# Editing a nanobody against a streptococcal relaxase

The target is a truncated MobA family endonuclease relaxase from Streptococcus.

Target sequence: MIELSNTNKQYQEIKDELVLEIAEIDMKLEETQEKIATLNKMVEVLINLKSEDHETRKLAKYDFAQMNMTESITLDRLNTDILKLQQELGNEINEYEEIARRQDSFVKIINTNKFTVLKFHENALLE

Starting nanobody, numbered sequentially along the chain: EVQLQASGGGFVQPGGSLRLSCAASGYILRYFNVGWFRQAPGKEREFVSAIFSSRSSSTYYADSVKGRFTISRDNSKNTVYLQMNSLRAEDTATYYCAPVFFDINGRPYAPSGYWGQGTQVTVSS

Here is the predicted structure of the unmutated complex.
């Protein structure tokens, strides 16, 4: 009884740790996605600055200024940074999937032990 | 491991229409600039169309397909589409989808390691 109760506390603590791990990787994913979105917008601005359409060029000039872009920002640098961030995103997605898989496996273990604890309590009452 | 799968090809008569689909497993396509490229036998792969990942979903087309092809994105299905209208014999090719990047001159390309299986489009009488 007491040993099973302590085991349930240990399982709950592990479950809480897994929730924190998922929250941390969710924050990393969001941060990486925001960086990629910003760099992709910069690429779009640089392409649209050379557009044959006057209104497209005008909007691109506005966006260039609003994003505080400078002449040092080039498509080559953006391509390099985007590729690096895309690799980081892939790694973070794999990490998220691994943590999610471990969490699912741990929930199954907890449910199995919960059933054992309930059955043990039931047997003790019959005595 | 990322896989980009192009599908929806087939045989059509000149003037016909087809819609191609690009789907990925292991990637969330809305965070990538995605493009269509094509290759006819004996020719090099050439750019067809791209859609930017930005909220505006800006699009870019090769001159040979402007006004006939429309690229679009459905984030709920993690899929990019290429609607091809008014098809011509010169559109006959294997079509591929890939992440798209832009060289120093602003010309679209895809890294060589990202070419998956393509889908055949054949336009003939």
């Amino acid at each position: 009884m007491i040993e099973l109760s302590n085991t349930n506390k240990q399982y709950q603590e592990i479950k809480d740790e897994l929730v924190l791990e998922i929250a941390e990787i969710d924050m990393k994913l969001e941060e990486t996605q925001e960086k990629i979105a910003t760099l992709n917008k910069m690429v779009e601005v640089l392409i649209n600055l050379k557009s044959e359409d006057h209104e497209t060029r005008k909007l691109a000039k506005y966006d260039f200024a609003q994003m505080n872009m400078t002449e040092s920002i080039t498509l080559d640098r953006l391509n390099t940074d985007i590729l690096k961030l895309q690799q980081e995103l892939g790694n973070e997605i794999n990490e998220y999937e691994e943590i999610a898989r471990r969490q699912d496996s741990f929930v199954k273990i907890i449910n199995t032990n919960k059933f054992t604890v309930l059955k043990f309590h039931e047997n003790a009452l019959l005595e | 491991e990322v896989q980009l799968q192009a599908s929806g090809g087939g045989f059509v008569q000149p003037g016909g229409s087809l819609r191609l689909s690009c789907a990925a497993s292991g990637y969330i396509l809305r965070y990538f600039n995605v493009g269509w490229f094509r290759q006819a036998p004996g020719k090099e792969r050439e750019f067809v169309s791209a859609i930017f990942s930005s909220r505006s979903s800006s699009t870019y087309y090769a001159d040979s397909v402007k006004g006939r092809f429309t690229i679009s994105r459905d984030n709920s299905k993690n899929t990019v589409y290429l609607q091809m209208n008014s098809l011509r014999a010169e559109d006959t090719a294997t079509y591929y989808c890939a992440p798209v990047f832009f060289d120093i001159n602003g010309r679209p390309y895809a890294p060589s390691g990202y070419w998956g299986q393509g889908t055949q489009v054949t336009v003939s009488s």

All structures and binding outcomes here are computed predictions, and none comes from an experiment.

## The loops around target Gln33, Glu44 and Ile47

What happens with asparagine in place of Gly106, a binder CDR3 residue that only grazes target Ile47 and Leu75? The variant scores above the starting design and becomes the current lead. Asn106 rests against target Ile47, probably filling space that glycine leaves empty. Elsewhere the binder gains contacts with target Gln33, Gln86 and Leu89 and loses some with Asn40 and Glu44, so the benefit may not be purely local.

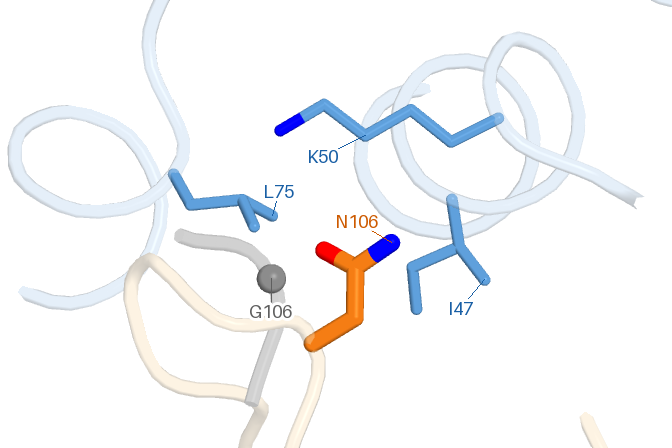
Asparagine in place of binder Gly106, with the old residue gray, the new one orange, and target Ile47, Lys50 and Leu75 blue. Throughout, dashed lines are the polar contacts of just the one model drawn; the text follows the consensus of the predictions, so the two can differ.

How does the binder fare with alanine in place of Gly26, valine in place of Tyr31 and glycine in place of Ser54? Gly26 hardly reaches the target, Tyr31 lies against target Gln33, Glu34 and Ala37 with a backbone hydrogen bond to Asn40, and Ser54 hydrogen-bonds to target Glu44. The combination scores far below the current lead and yields no reliable bound structure. Losing the ring or the serine hydroxyl could be responsible, but the trial cannot separate the edits.

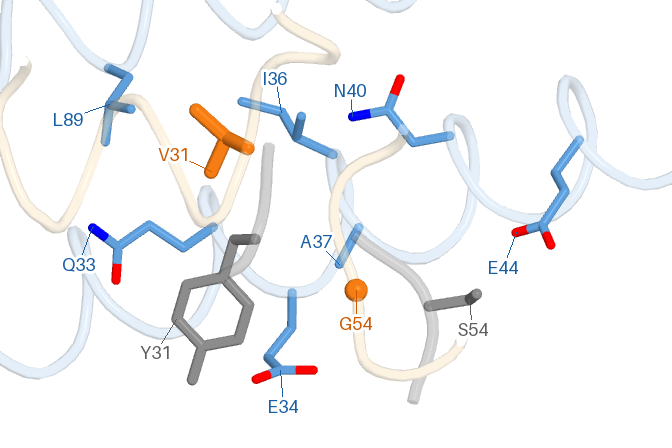
Valine in place of binder Tyr31 and glycine in place of Ser54, with target residues including Gln33, Ala37, Asn40 and Glu44.

Binder Ser58 also hydrogen-bonds to target Glu44, so what does asparagine in place of Ser58 do? It is predicted to diminish binding, and the binder's placement becomes uncertain. The longer amide may not reproduce the geometry of serine's short hydroxyl.

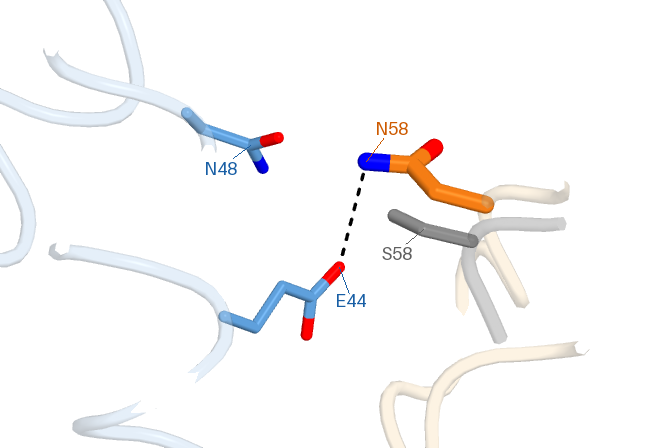
Asparagine in place of binder Ser58, beside target Glu44 and Asn48.

## The target helices bearing Leu83 and Glu44

What comes of leucine in place of Phe101, whose ring in the binder's CDR3 sits on target Asn79, Ile82 and Leu83? This edit is predicted to boost binding and is carried forward. Leucine touches the same three residues, while binder Tyr114 gains contact with target Gln86; a hydrogen bond to target Asn40 and a contact with Val43 drop out. A smaller hydrophobic side chain may let the loop settle more comfortably against the helix.

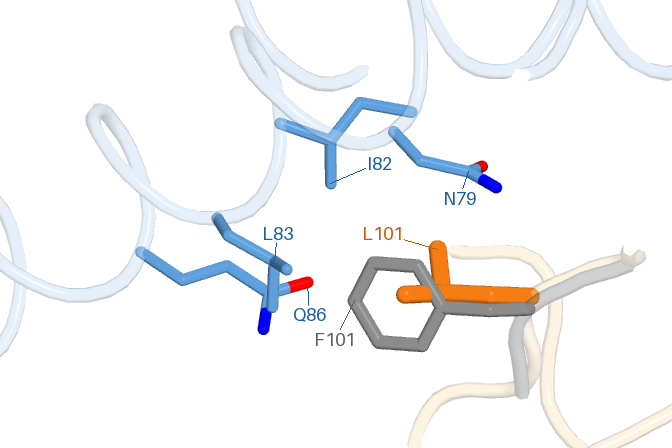
Leucine in place of binder Phe101, with target Asn79, Ile82, Leu83 and Gln86.

What if the binder has glutamine in place of Tyr31, histidine in place of Phe52 and methionine in place of Leu101? On the target, the tyrosine meets Gln33, Ala37 and Asn40, the phenylalanine meets Glu44 and Ile47, and the leucine meets Asn79, Ile82 and Leu83. The result scores far below the current lead. With no dependable model of the complex, one can only infer that disturbing all three loops together costs too much packing.

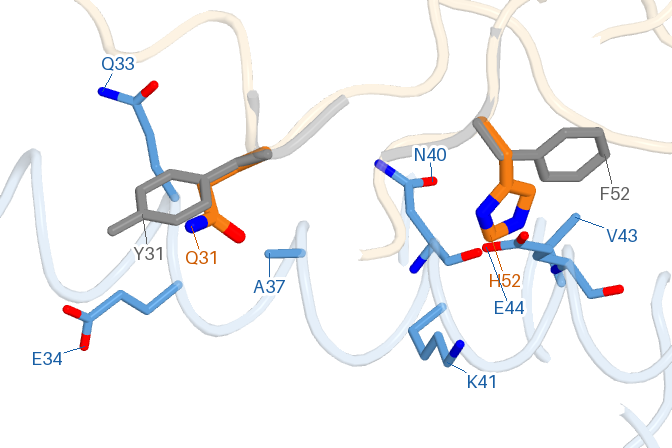
Glutamine in place of binder Tyr31 and histidine in place of Phe52, overlaid on the earlier design's pose near target Gln33, Ala37, Val43 and Glu44.

Binder Tyr114 leans on target Gln86, so how does lysine in place of Tyr114 compare? It is predicted to diminish binding sharply. The lysine finds no lasting partner, and binder Phe52 loses touch with target Ile47. A broad ring seems to steady this edge in a way that a flexible, charged chain does not.

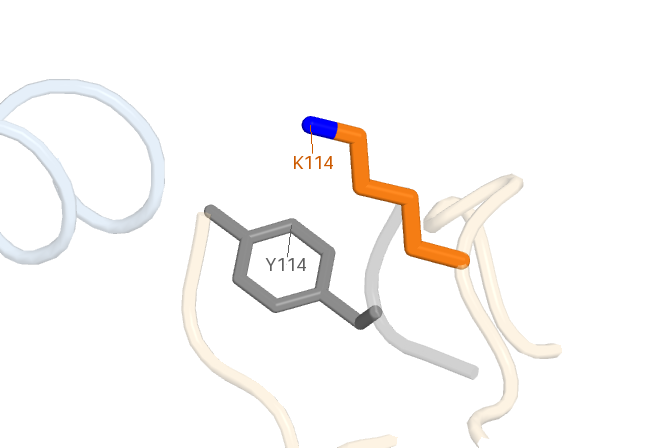
Lysine in place of binder Tyr114, with the old binder overlaid on the new pose and no target residue near enough to draw.

What about lysine in place of Ser54, where the binder touches target Lys41 and hydrogen-bonds to Glu44? The variant scores far below the current lead and cannot be placed with confidence. Although lysine could in principle pair with the glutamate, it probably crowds the site or is repelled by target Lys41.

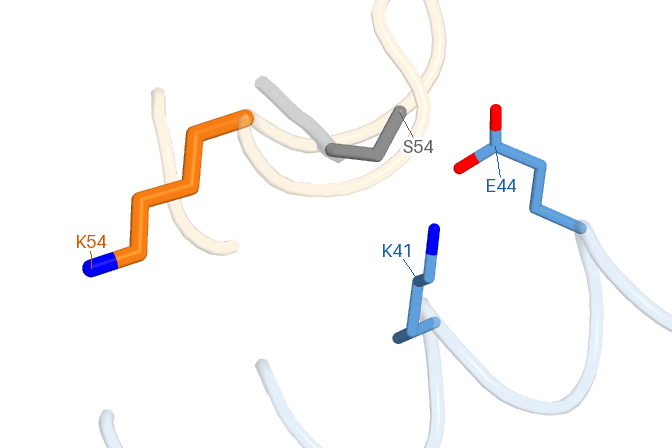
Lysine in place of binder Ser54, overlaid on the earlier design's pose beside target Lys41 and Glu44.

How does the binder respond to tyrosine in place of Phe52, valine in place of Leu101 and histidine in place of Tyr114? The first site contacts target Glu44 and Ile47, the second Asn79, Ile82 and Leu83, and the third Gln86. Together the edits are predicted to diminish binding greatly, leaving no trustworthy pose. Each is chemically modest, which suggests that exact shape matters in at least one of these places.

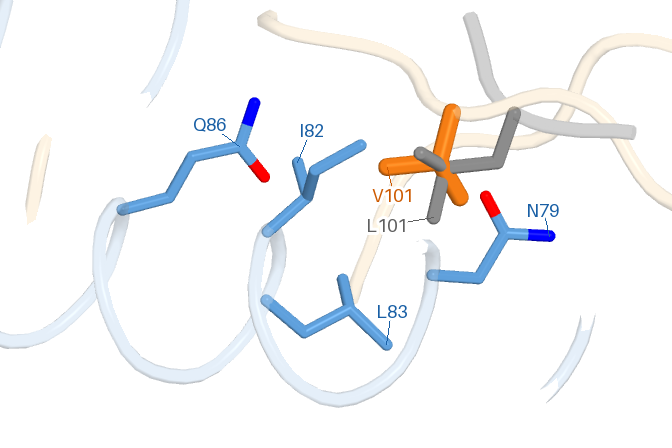
Valine in place of binder Leu101, with target Asn79, Ile82, Leu83 and Gln86.

What does valine in place of Phe52 do alone, given that this binder ring covers target Glu44 and Ile47? It scores far below the current lead, and no clear binding arrangement emerges. Valine is hydrophobic too, but is probably too short to span the same surface.

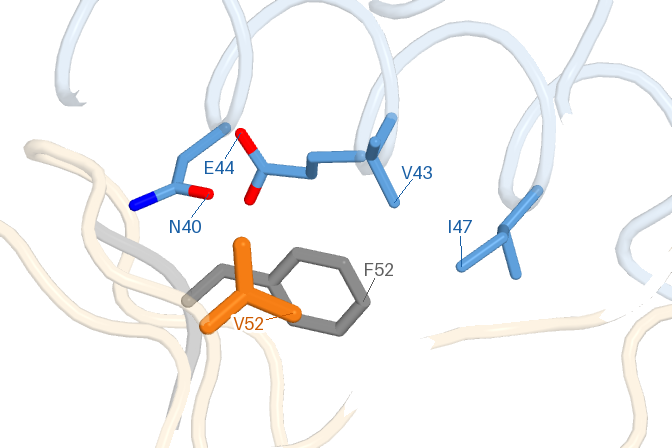
Valine in place of binder Phe52, with target Asn40, Val43, Glu44 and Ile47.

## The rim of the interface

Binder Ile28 in CDR1 presses against target Gln33 and makes a backbone hydrogen bond to it, so what follows from glutamine in place of Ile28? The variant scores far above the current lead and replaces it. The backbone bond stays, the packing at this position goes, and binder Phe52 regains target Val43. These contacts hardly explain so large a gain, though a polar side chain may suit a partly exposed position.

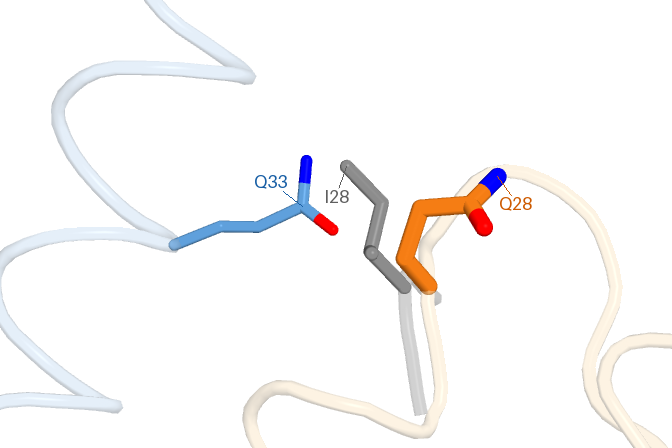
Glutamine in place of binder Ile28, next to target Gln33.

What is the effect of alanine in place of Ser53, glycine in place of Ser57 and proline in place of Ala110? Of these binder residues, Ser53 brushes target Asn40 and the others have no consistent partner. The set is predicted to diminish binding substantially. The edited positions remain just as aloof, but binder Tyr114 loses its packing against target Leu83 and Gln86, perhaps because one or more edits alter loop shape.

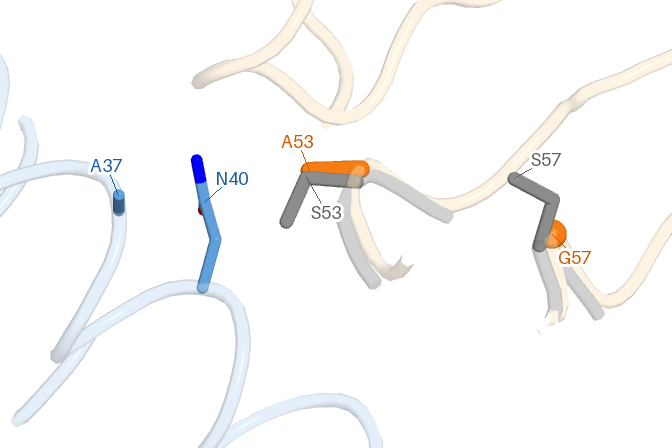
Alanine in place of binder Ser53 and glycine in place of Ser57, with target Ala37 and Asn40.

And what of proline in place of Arg55, asparagine in place of Ser56 and alanine in place of Ile104? Binder Arg55 has no persistent contact, while Ser56 skims target Glu44 and Ile104 skims target Asp76. This design scores above the current lead, and all three edits are kept. Asn56 hydrogen-bonds to target Asp63, whereas Pro55 and Ala104 add no contacts. Binder Tyr31 reaches target Glu30 and binder Ser58 engages Glu44 more fully, although Ser54 loses its bond to that glutamate and Leu101 leaves target Asn79. A resettled CDR2 may explain the gain, but no single edit can claim it.

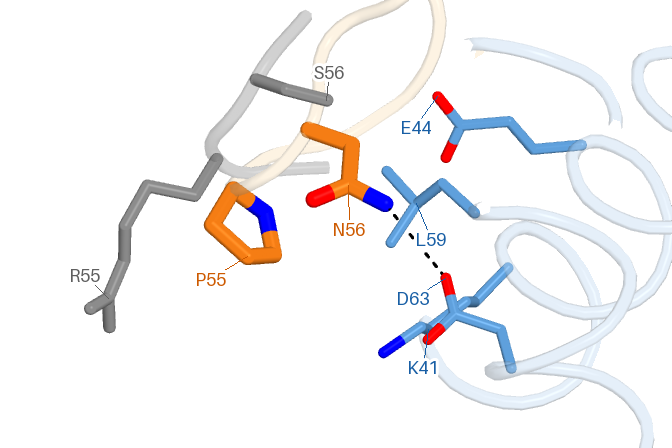
Asparagine in place of binder Ser56 and proline in place of Arg55, with target Lys41, Glu44, Leu59 and Asp63.

## The target's Ile82 patch and its polar sites

With binder Leu101 now resting on target Ile82 and Leu83, what does aspartate in place of Leu101 bring? The edit is predicted to diminish binding severely. Aspartate touches target Asn79 instead of the two hydrophobic residues, and binder Asn56 loses its bond to target Asp63. A carboxylate is likely costly to bury against this nonpolar patch.

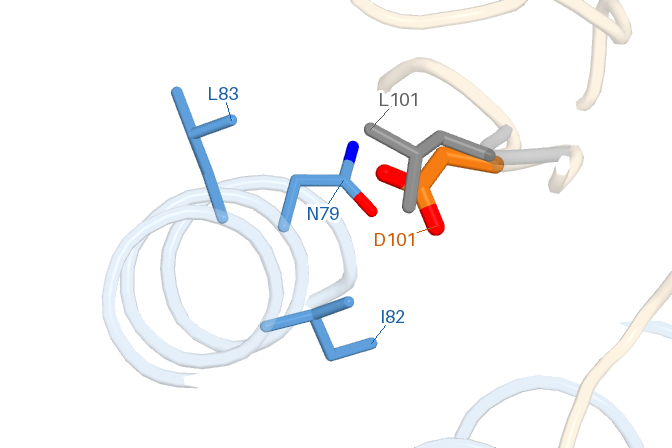
Aspartate in place of binder Leu101, with target Asn79, Ile82 and Leu83.

How does aspartate in place of Asn56 fare, where the binder hydrogen-bonds to target Asp63? It scores about level with the current lead and is not adopted. Asp56 forms a salt bridge with target Lys41 but lies near the target's negative Glu44 and Asp63, so attraction and repulsion may cancel. Binder Leu101 also recovers its contact with target Asn79.

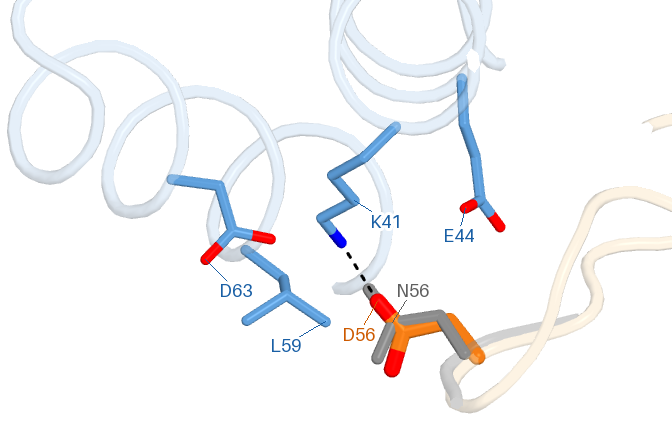
Aspartate in place of binder Asn56, among target Lys41, Glu44, Leu59 and Asp63.

What results from leucine in place of Gln28, arginine in place of Phe52 and aspartate in place of Ser58? Binder Gln28 has its backbone bond to target Gln33, Phe52 covers target Val43, Glu44 and Ile47, and Ser58 hydrogen-bonds to target Glu44 and Asn48. The variant scores below the current lead. Leu28 keeps the backbone bond, but Arg52 touches only Glu44, Asp58 disengages, and contacts with target Glu30 and Asn40 are lost, even as binder Leu101 regains Asn79. Less hydrophobic cover and an acid near target Glu44 are both plausible causes, though neither is isolated.

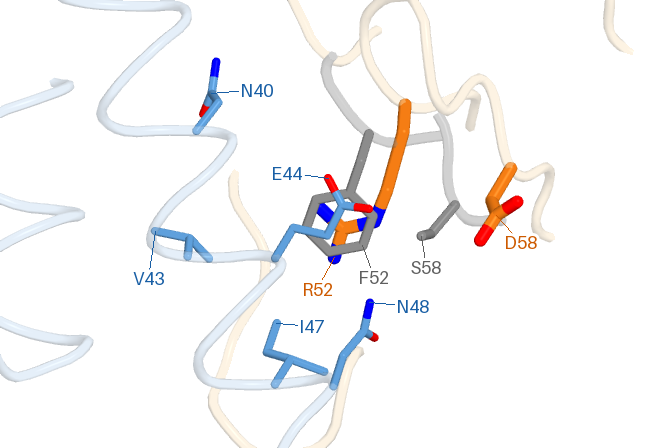
Arginine in place of binder Phe52 and aspartate in place of Ser58, with target Asn40, Val43, Glu44, Ile47 and Asn48.

Binder Asn33 nestles against target Asn40 and hydrogen-bonds to its side chain and backbone, so what happens with leucine in place of Asn33? The edit is predicted to diminish binding. Leucine only brushes target Asn40 and Val43, and binder Phe102 loses Val43, though Leu101 again reaches target Asn79. Since the two side chains are similar in size, the missing hydrogen bonds are the likely cost.

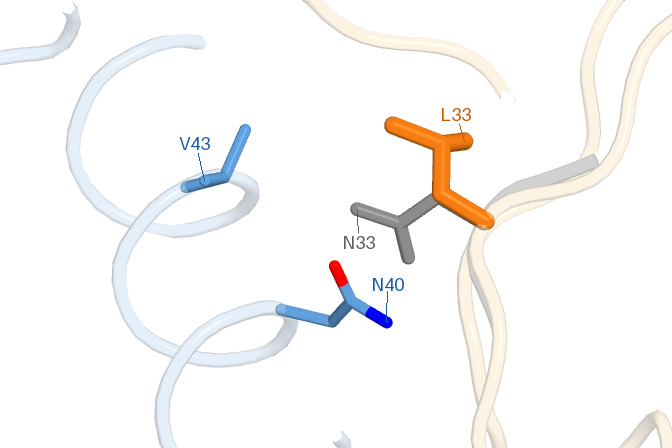
Leucine in place of binder Asn33, near target Asn40 and Val43.

## The whole interface

The best design scores far above the start, and its interface is predicted with confidence. It carries glutamine in place of Ile28, proline in place of Arg55, asparagine in place of Ser56, leucine in place of Phe101, alanine in place of Ile104 and asparagine in place of Gly106.

Final nanobody: EVQLQASGGGFVQPGGSLRLSCAASGYQLRYFNVGWFRQAPGKEREFVSAIFSSPNSSTYYADSVKGRFTISRDNSKNTVYLQMNSLRAEDTATYYCAPVLFDANNRPYAPSGYWGQGTQVTVSS

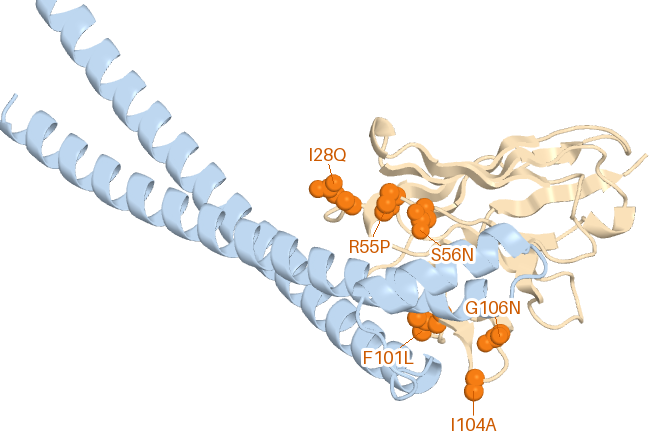
The final complex, with the target pale blue, the binder pale orange and the side chains that differ from the start as orange spheres.

The predictions favor well-fitted hydrophobic cover on the target's helices: binder Phe52 and Phe102 over target Val43 and Ile47, with binder Asn106 alongside, and leucine at binder position 101 over target Ile82 and Leu83. Aromatic rings extend the modelled interface, with binder Tyr114 on target Leu83 and Gln86, and binder Tyr31, never edited alone, on target Glu30, Gln33 and Ala37.

At polar sites, they favor compact, neutral hydrogen-bonding groups, namely binder Asn33 for target Asn40 and binder Ser58 for target Glu44 and Asn48. On the binder's rim, glutamine is preferred to isoleucine at 28, while 56 accepts asparagine or aspartate. The predictions argue against lysine at binder positions 54 and 114, aspartate at 101, asparagine at 58, leucine at 33 and trading the ring at 52 for valine, and they urge care even with loop residues that scarcely meet the target.